Tuning an antibody against a Sphingomonas DUF3489 protein

The starting design was an antibody Fv that sat mainly across a helix and the following loop of its target, a DUF3489 domain-containing protein from Sphingomonas. All structures and binding effects here are model predictions, and experiments might show otherwise.

Target sequence: MTTQKKATTKAAMVTKILSREKGATLPEMSKATGWQPHSCRAFLTGLRKKGSILKEQRSDGQLAYRIAPVVDHPSPIDAERAQ

Starting design: VH: EVQLLQSGAELVRPGALVKLSCKASGFTLTNYVIHWVKQRPEQGLEWFGWILPSIGLAIYDPKFQGKASITADTSSNTAYLQLSSLTSEDTAVYYCAGENTRTDYVDYWGQGTSVTVSS VL: DVLMTQTPLSLPVSLGDQASISCRSSQSLSYGDGRNNFEWYLQKPGQSPKLLIYKASNRFSGVPDRFSGSGSGTDFTLKISRVEAEDLGVYYCFQALFYPPTFGGGTKLEIK

Predicted complex (target, then binder):
Amino acid sequence: MTTQKKATTKAAMVTKILSREKGATLPEMSKATGWQPHSCRAFLTGLRKKGSILKEQRSDGQLAYRIAPVVDHPSPIDAERAQ
Amino acid sequence: EVQLLQSGAELVRPGALVKLSCKASGFTLTNYVIHWVKQRPEQGLEWFGWILPSIGLAIYDPKFQGKASITADTSSNTAYLQLSSLTSEDTAVYYCAGENTRTDYVDYWGQGTSVTVSS
Amino acid sequence: DVLMTQTPLSLPVSLGDQASISCRSSQSLSYGDGRNNFEWYLQKPGQSPKLLIYKASNRFSGVPDRFSGSGSGTDFTLKISRVEAEDLGVYYCFQALFYPPTFGGGTKLEIK
Repeated sequence: MTTQKKATTKAAMVTKILSREKGATLPEMSKATGWQPHSCRAFLTGLRKKGSILKEQRSDGQLAYRIAPVVDHPSPIDAERAQ
Repeated sequence: EVQLLQSGAELVRPGALVKLSCKASGFTLTNYVIHWVKQRPEQGLEWFGWILPSIGLAIYDPKFQGKASITADTSSNTAYLQLSSLTSEDTAVYYCAGENTRTDYVDYWGQGTSVTVSS
Repeated sequence: DVLMTQTPLSLPVSLGDQASISCRSSQSLSYGDGRNNFEWYLQKPGQSPKLLIYKASNRFSGVPDRFSGSGSGTDFTLKISRVEAEDLGVYYCFQALFYPPTFGGGTKLEIK
């Protein structure tokens, strides 16, 4: 029974994907992990206990999820262009 | 003035515990993934963990689980690496590195903290 | 773990030479939207690593255009069109698509 270690590794992969601004759709999460859609949804529910999960519709109509960081004091000049 | 400033060098005995710090200046830690990278003397770079400070979730290379504890304190804008049960194999420079969640690449590195485990 | 195999391990050059460094991953680093999850770093003597190339081919801000990255899937190349003294050091490739993230073993670019 090696499923515990593999589940931890796959959870790490999908968490990293969800941390990116582009996020992931449920099919993308399912492809990365091999999990059924209901397991991907349960994973998102678990993550929501730790932080904000945003849900945004992409141009193709699919819903994408991502982990939203807390932005205390945005630096629009510094963050993108102030170099 | 954007930087990751790491704590000073540590000389410790085998079996000891050490806690290293990595303070972000000029940006907010919760907008980043903080990676920890080990470099043994005359050897290459070895990733061993990261933390997503916005939710406090740390993920480790399995080889380092039990050895390392990665945490973050968002109120002080600081990430921490705790190493336990130290051996000579833990003698290395430890880097923290920041990956902005918008860009998906590591764009800031700390200066590194040297840890020496001497018997 | 994804193995990142760099060749050569040591690359002696004269200043002004063209240099080429290869990195091969044990698994494809393409992600569903076609992005390559692959980076090149330079660690100069006594310094922290610095990002050169992200997503296989994009130069990081401030990196001279004599550096170019190419490749996809499992096979990636870094080229330096005219080596300068500031380019000397150890080059590492890196992937963070699969866990654990892994570095290549390094390629030392040195004068000879």

HC and LC mark the antibody's heavy and light chains, each numbered sequentially, and residues without either label belong to the target. HC W50 lay against K16, which also formed a salt bridge with HC E99. HC L52 and HC L57 covered S19 and T15, the third heavy-chain loop ran along R20 and E21, and light-chain aromatics met T9, A12, M13 and I17. Each variant was compared with the parent sequence, meaning the best design up to that point.

1. HC E99L replaced the glutamate that paired with target K16. Swapped into the parent sequence, the change impaired predicted binding. No reliable pose emerged, but leucine cannot balance a lysine's charge, so losing the salt bridge was the likely cost.

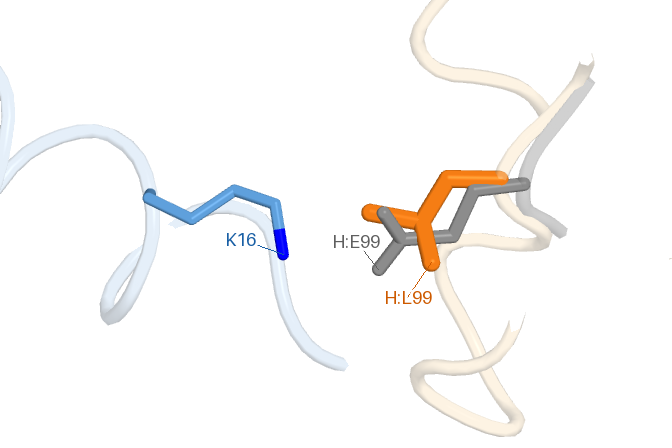
HC E99L beside target K16, overlaid on the parent's pose, with the old side chain gray, the new one orange and the target blue. Dashes in these pictures mark polar contacts in a single prediction; a bond that most other predictions lack is treated as absent in the text.

2. HC T30W and LC Y31W enlarged a threonine that grazed P69 and V70 and a tyrosine that rested on I17. Against the target, this variant was predicted to perform on par with the parent sequence, which stayed in place. HC W30 settled on P69 and LC W31 reached both I17 and E28, but the extra bulk brought no evident benefit.

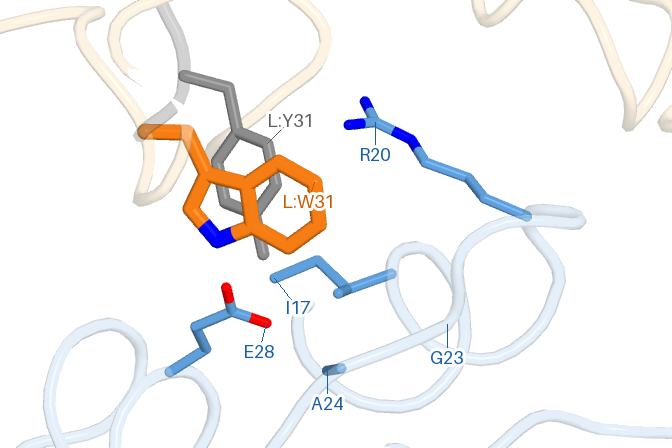
LC Y31W with target I17, R20 and E28.

3. Consider LC Y31F and LC A96Y, at residues that lay on I17 and brushed K16, respectively. Relative to the parent sequence, predicted affinity was raised, and both changes were kept. In a shifted pose, LC F31 stayed on I17 while the backbone of LC Y96 hydrogen-bonded to K16. That bond may have helped, though neither change was tested alone.

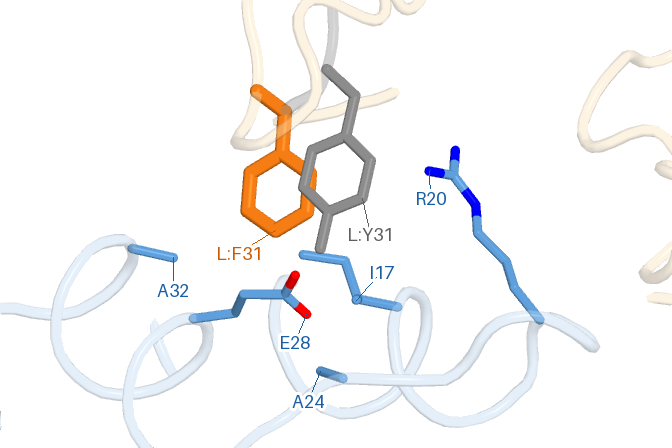
LC Y31F with target I17, E28 and A32.

4. HC S54R replaced a serine that only skimmed I67 through V70. Placed in the parent sequence, it greatly boosted modelled binding and was carried forward. The arginine hydrogen-bonded to S19 and the pose shifted, bringing HC W50 onto M13 and both LC S30 and LC F31 to K31. The long side chain may have favored a better seating of the whole antibody.

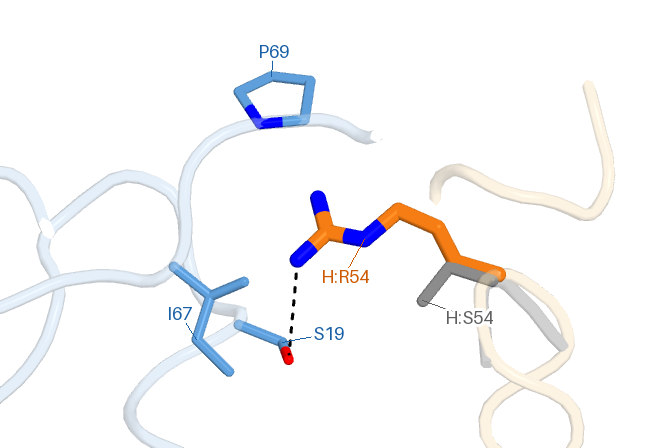
HC S54R with target S19, I67 and P69.

5. HC D104E lengthened an aspartate that lay against R20 and formed a salt bridge with it. The variant was predicted to perform far worse than the parent sequence. Glutamate still touched R20, but in a different pose and without the bridge. With the charge unchanged, side-chain length appeared to be what mattered.

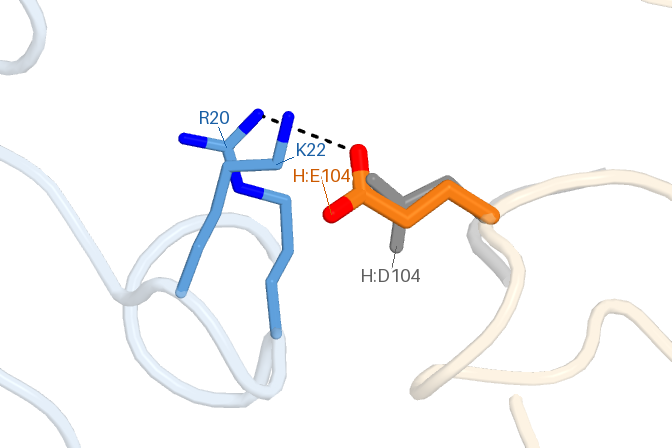
HC D104E with target R20 and K22.

6. Consider HC N31R, at a position with no lasting target contact. Computed affinity was neither raised nor lowered, and the change was not kept. The new arginine found no steady partner either. HC R54 traded its bond to S19 for one to the I67 backbone, suggesting that the S19 bond itself was replaceable.

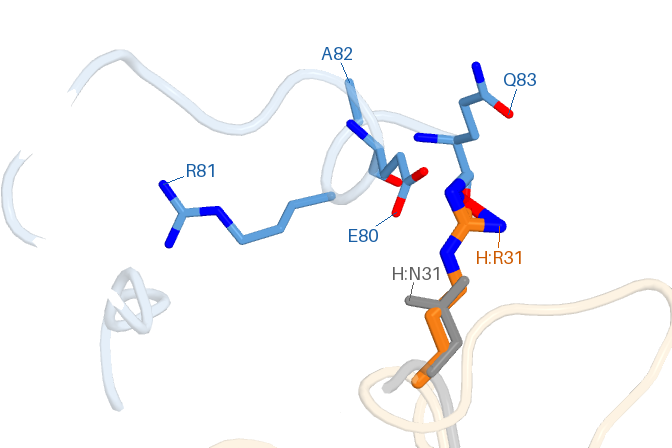
HC N31R with target E80 through Q83.

7. HC L57F and LC F98G altered a leucine lying on A12 and T15 and a phenylalanine lying on K31. Swapped into the parent sequence, the pair impaired predicted binding. HC F57 kept the same partners, LC G98 lost touch with the target, and the pose moved. Either added bulk on the helix or the missing ring could have been responsible.

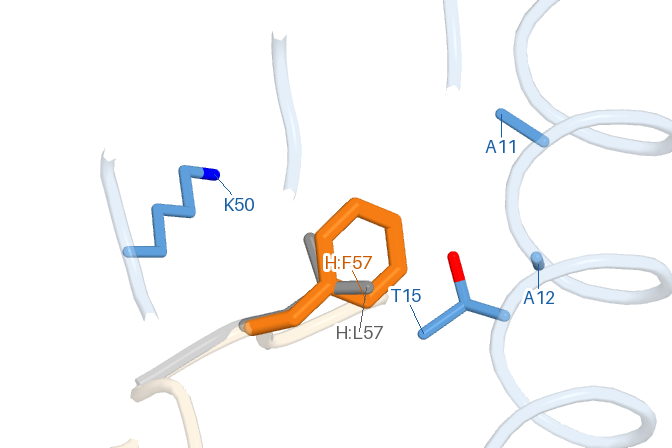
HC L57F with target A11, A12, T15 and K50.

8. HC V33I enlarged a valine touching K16. LC R35Y removed an arginine that bonded to E28 and the G23 backbone while sitting near the positive R20 and R58. This variant performed worse than the parent sequence in the predictions. HC I33 still met K16, but HC W50 lost K16 and M13, and LC Y35 had no steady partner. Crowding around K16 was one possible cause.

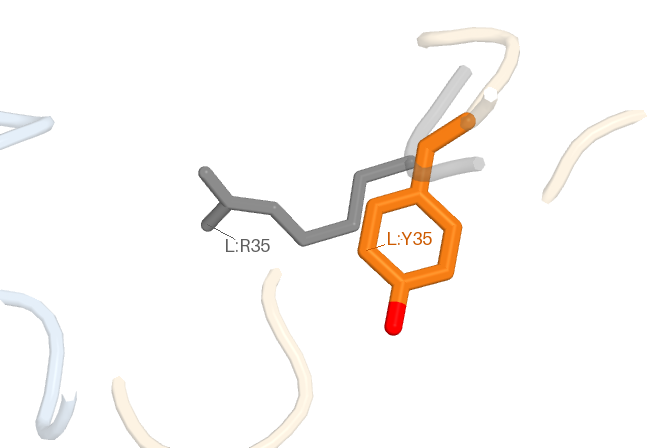
LC R35Y, with no target residue near enough to draw.

9. Consider LC S30I and LC D33A. The serine's backbone had bonded to K31, and the aspartate had sat near the similarly negative E28. Predicted affinity was sharply lowered relative to the parent sequence. Without a dependable pose, the contacts offered no explanation, though removing two polar side chains may have unsettled this loop.

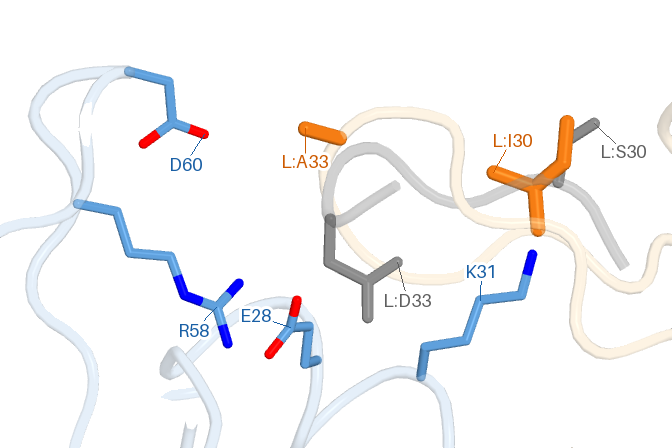
LC S30I and LC D33A on the parent's pose, with target E28, K31, R58 and D60.

10. LC F31H and LC Y96H replaced one ring lying on E28 and K31 and another that brushed M13, K16 and R20. In the parent sequence, they severely impaired modelled binding. LC H96 hydrogen-bonded to K16, but LC H31 came away from the target and HC E99 no longer nestled against K16. Smaller, more polar rings may have filled these spaces poorly.

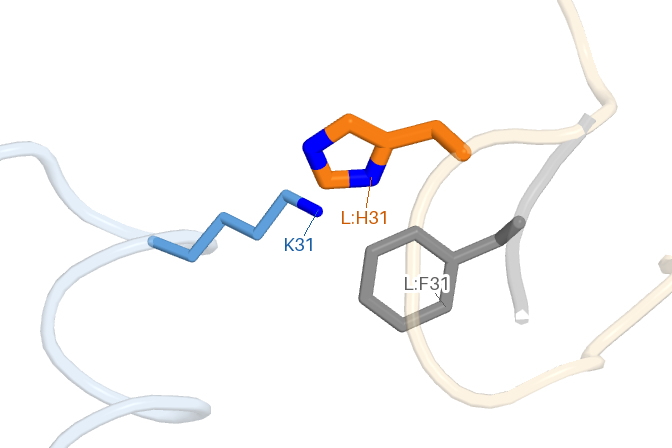
LC F31H with target K31.

11. HC L57F, at the leucine over A12 and T15, was paired with LC S28Q, at a serine whose backbone bonded to K31. The variant was expected to bind worse than the parent sequence. HC F57 kept its helix contacts, but in the shifted pose neither LC Q28 nor LC S30 bonded to K31. New heavy-chain contacts at V70 and D72 apparently did not compensate.

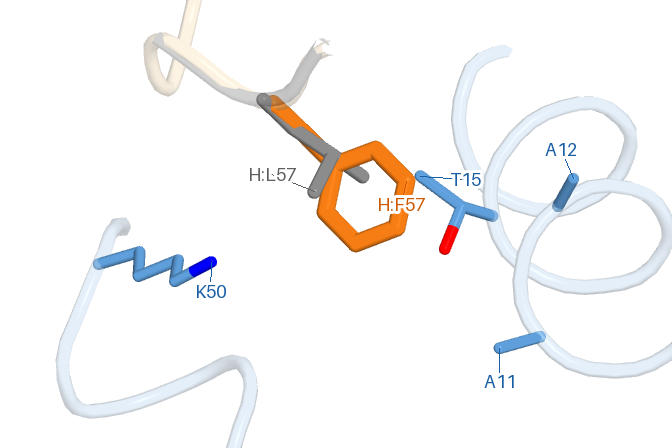
HC L57F among target A11, A12, T15 and K50.

12. Consider LC F31Y and LC R35S, at the ring on E28 and K31 and the arginine bonded to E28 and G23. Relative to the parent sequence, computed affinity was lowered. LC Y31 touched E28 but not K31, and LC S35 made no stable contact. Either loss might have accounted for the decline.

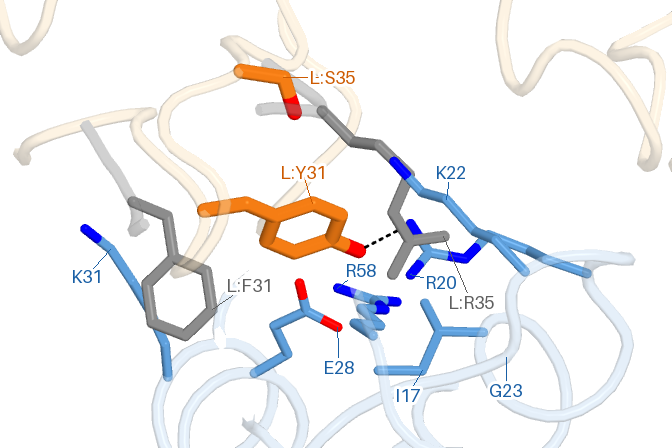
LC F31Y and LC R35S with target R20, G23, E28 and K31.

13. HC I55V and LC Y96D changed two lightly engaged residues, the first near T15 and the second near M13, K16 and R20. Swapped into the parent sequence, they greatly weakened predicted binding. LC D96 gained a salt bridge to K16, yet HC V55 made no steady contact, HC L52 left S19 and HC E99 lost its close fit against K16. A second acid may have competed for that lysine.

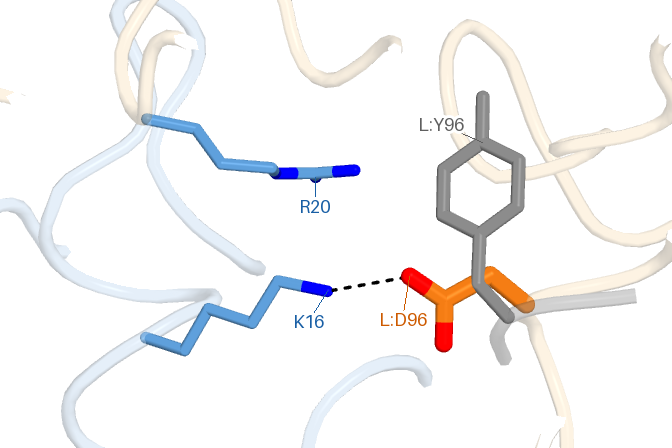
LC Y96D with target K16 and R20.

14. HC L57D and HC R102P replaced the leucine on A12 and T15 and an arginine resting on E21. Against the target, this variant was predicted to fare far worse than the parent sequence. HC D57 moved to T8, while HC P102 met P69 and made a backbone bond to E21. A charge probably suited the leucine's site poorly, and proline may have reshaped its loop.

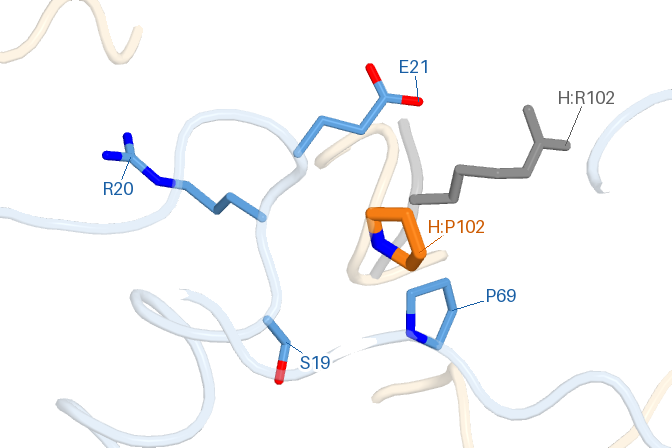
HC R102P with target S19, R20, E21 and P69.

15. Consider LC D33A alone, removing the negative charge near E28. Predicted affinity fell far below that of the parent sequence. The alanine had no steady contact, and the shifted pose lost the bonds from HC E99 to R20 and from LC S28 to K31. Local charge did not explain this, so the aspartate may have been supporting the loop's shape.

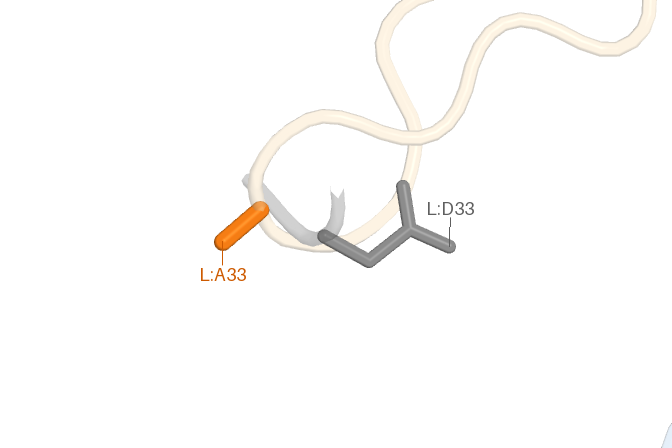
LC D33A, with no target residue within drawing range.

16. HC L57Y put a tyrosine where leucine covered A12 and T15. Introduced into the parent sequence, it impaired modelled binding. The ring kept only T15, and HC W50 slipped off M13. Together with the phenylalanine variants, this suggested that an aromatic ring fitted this part of the helix less well than leucine.

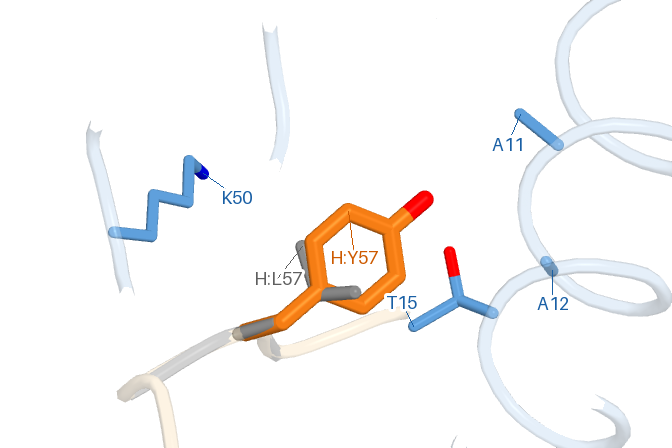
HC L57Y with target A11, A12, T15 and K50.

17. HC L52E and HC I55R put charges in place of a leucine on S19 and an isoleucine that grazed T15. In the predictions, the variant performed far worse than the parent sequence. No trustworthy pose was found, but the cost of burying charged groups was a plausible reason.

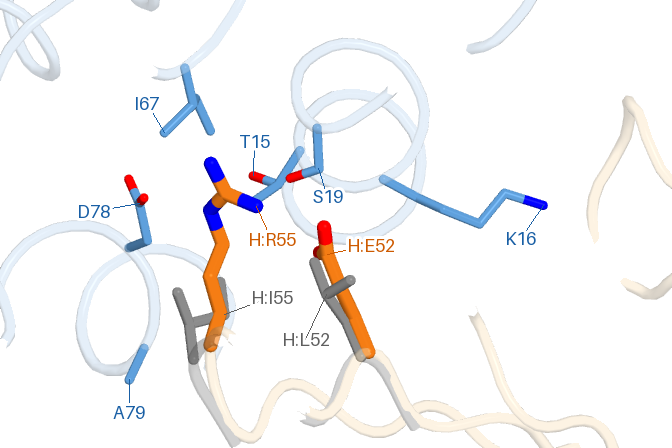
HC L52E and HC I55R on the parent's pose, with target T15, K16, S19 and I67.

18. Consider HC T101L and LC R35T. The threonine had shared a backbone bond with E21, and the arginine had bonded to E28 and G23 near R20 and R58. Predicted affinity was raised over the parent sequence, and both changes were kept. HC L101 held the E21 bond and also covered S19 and R20, LC T35 made no steady contact, and HC D104 gained a salt bridge to K22. Added packing, reduced charge repulsion or both may have helped.

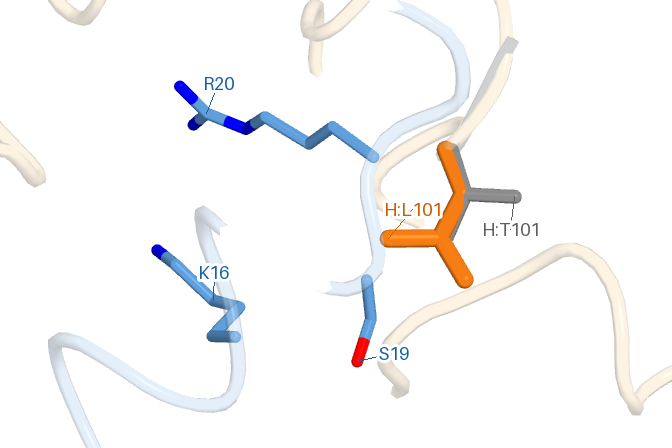
HC T101L with target K16, S19 and R20.

That variant was the best overall. It carried HC S54R, HC T101L, LC Y31F, LC R35T and LC A96Y, had a confidently modelled interface, and was predicted to bind far better than the starting design.

Final design: VH: EVQLLQSGAELVRPGALVKLSCKASGFTLTNYVIHWVKQRPEQGLEWFGWILPRIGLAIYDPKFQGKASITADTSSNTAYLQLSSLTSEDTAVYYCAGENLRTDYVDYWGQGTSVTVSS VL: DVLMTQTPLSLPVSLGDQASISCRSSQSLSFGDGTNNFEWYLQKPGQSPKLLIYKASNRFSGVPDRFSGSGSGTDFTLKISRVEAEDLGVYYCFQYLFYPPTFGGGTKLEIK

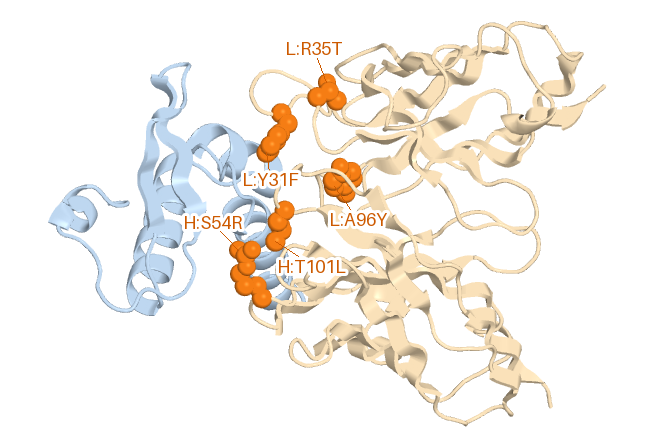
The final complex, with the target pale blue, the antibody pale orange and the changed side chains as orange spheres.

For this target, the predictions favored well-placed acids facing its basic patch: glutamate at HC 99 for K16 and R20, and the shorter aspartate at HC 104 for R20 and K22. Around them, they favored nonpolar cover from HC W50 and the leucines at HC 52, HC 57 and HC 101. On the light chain, they favored holding K31 with LC F31, LC F98 and the backbones of LC S28 and LC S30, with tyrosine at LC 96 near K16, although that evidence came from paired changes. Arginine at HC 54 and aspartate at LC 33 each mattered greatly when tested alone, even though neither had a steady target contact in the final model.

The predictions argued against aromatics or an acid at HC 57, charges at HC 52 and HC 55 together, and neutralizing HC E99 or lengthening HC D104. They also gave reason to distrust a new salt bridge or a relieved repulsion when it came with a shifted pose that loosened the hold on K16, R20 or K31.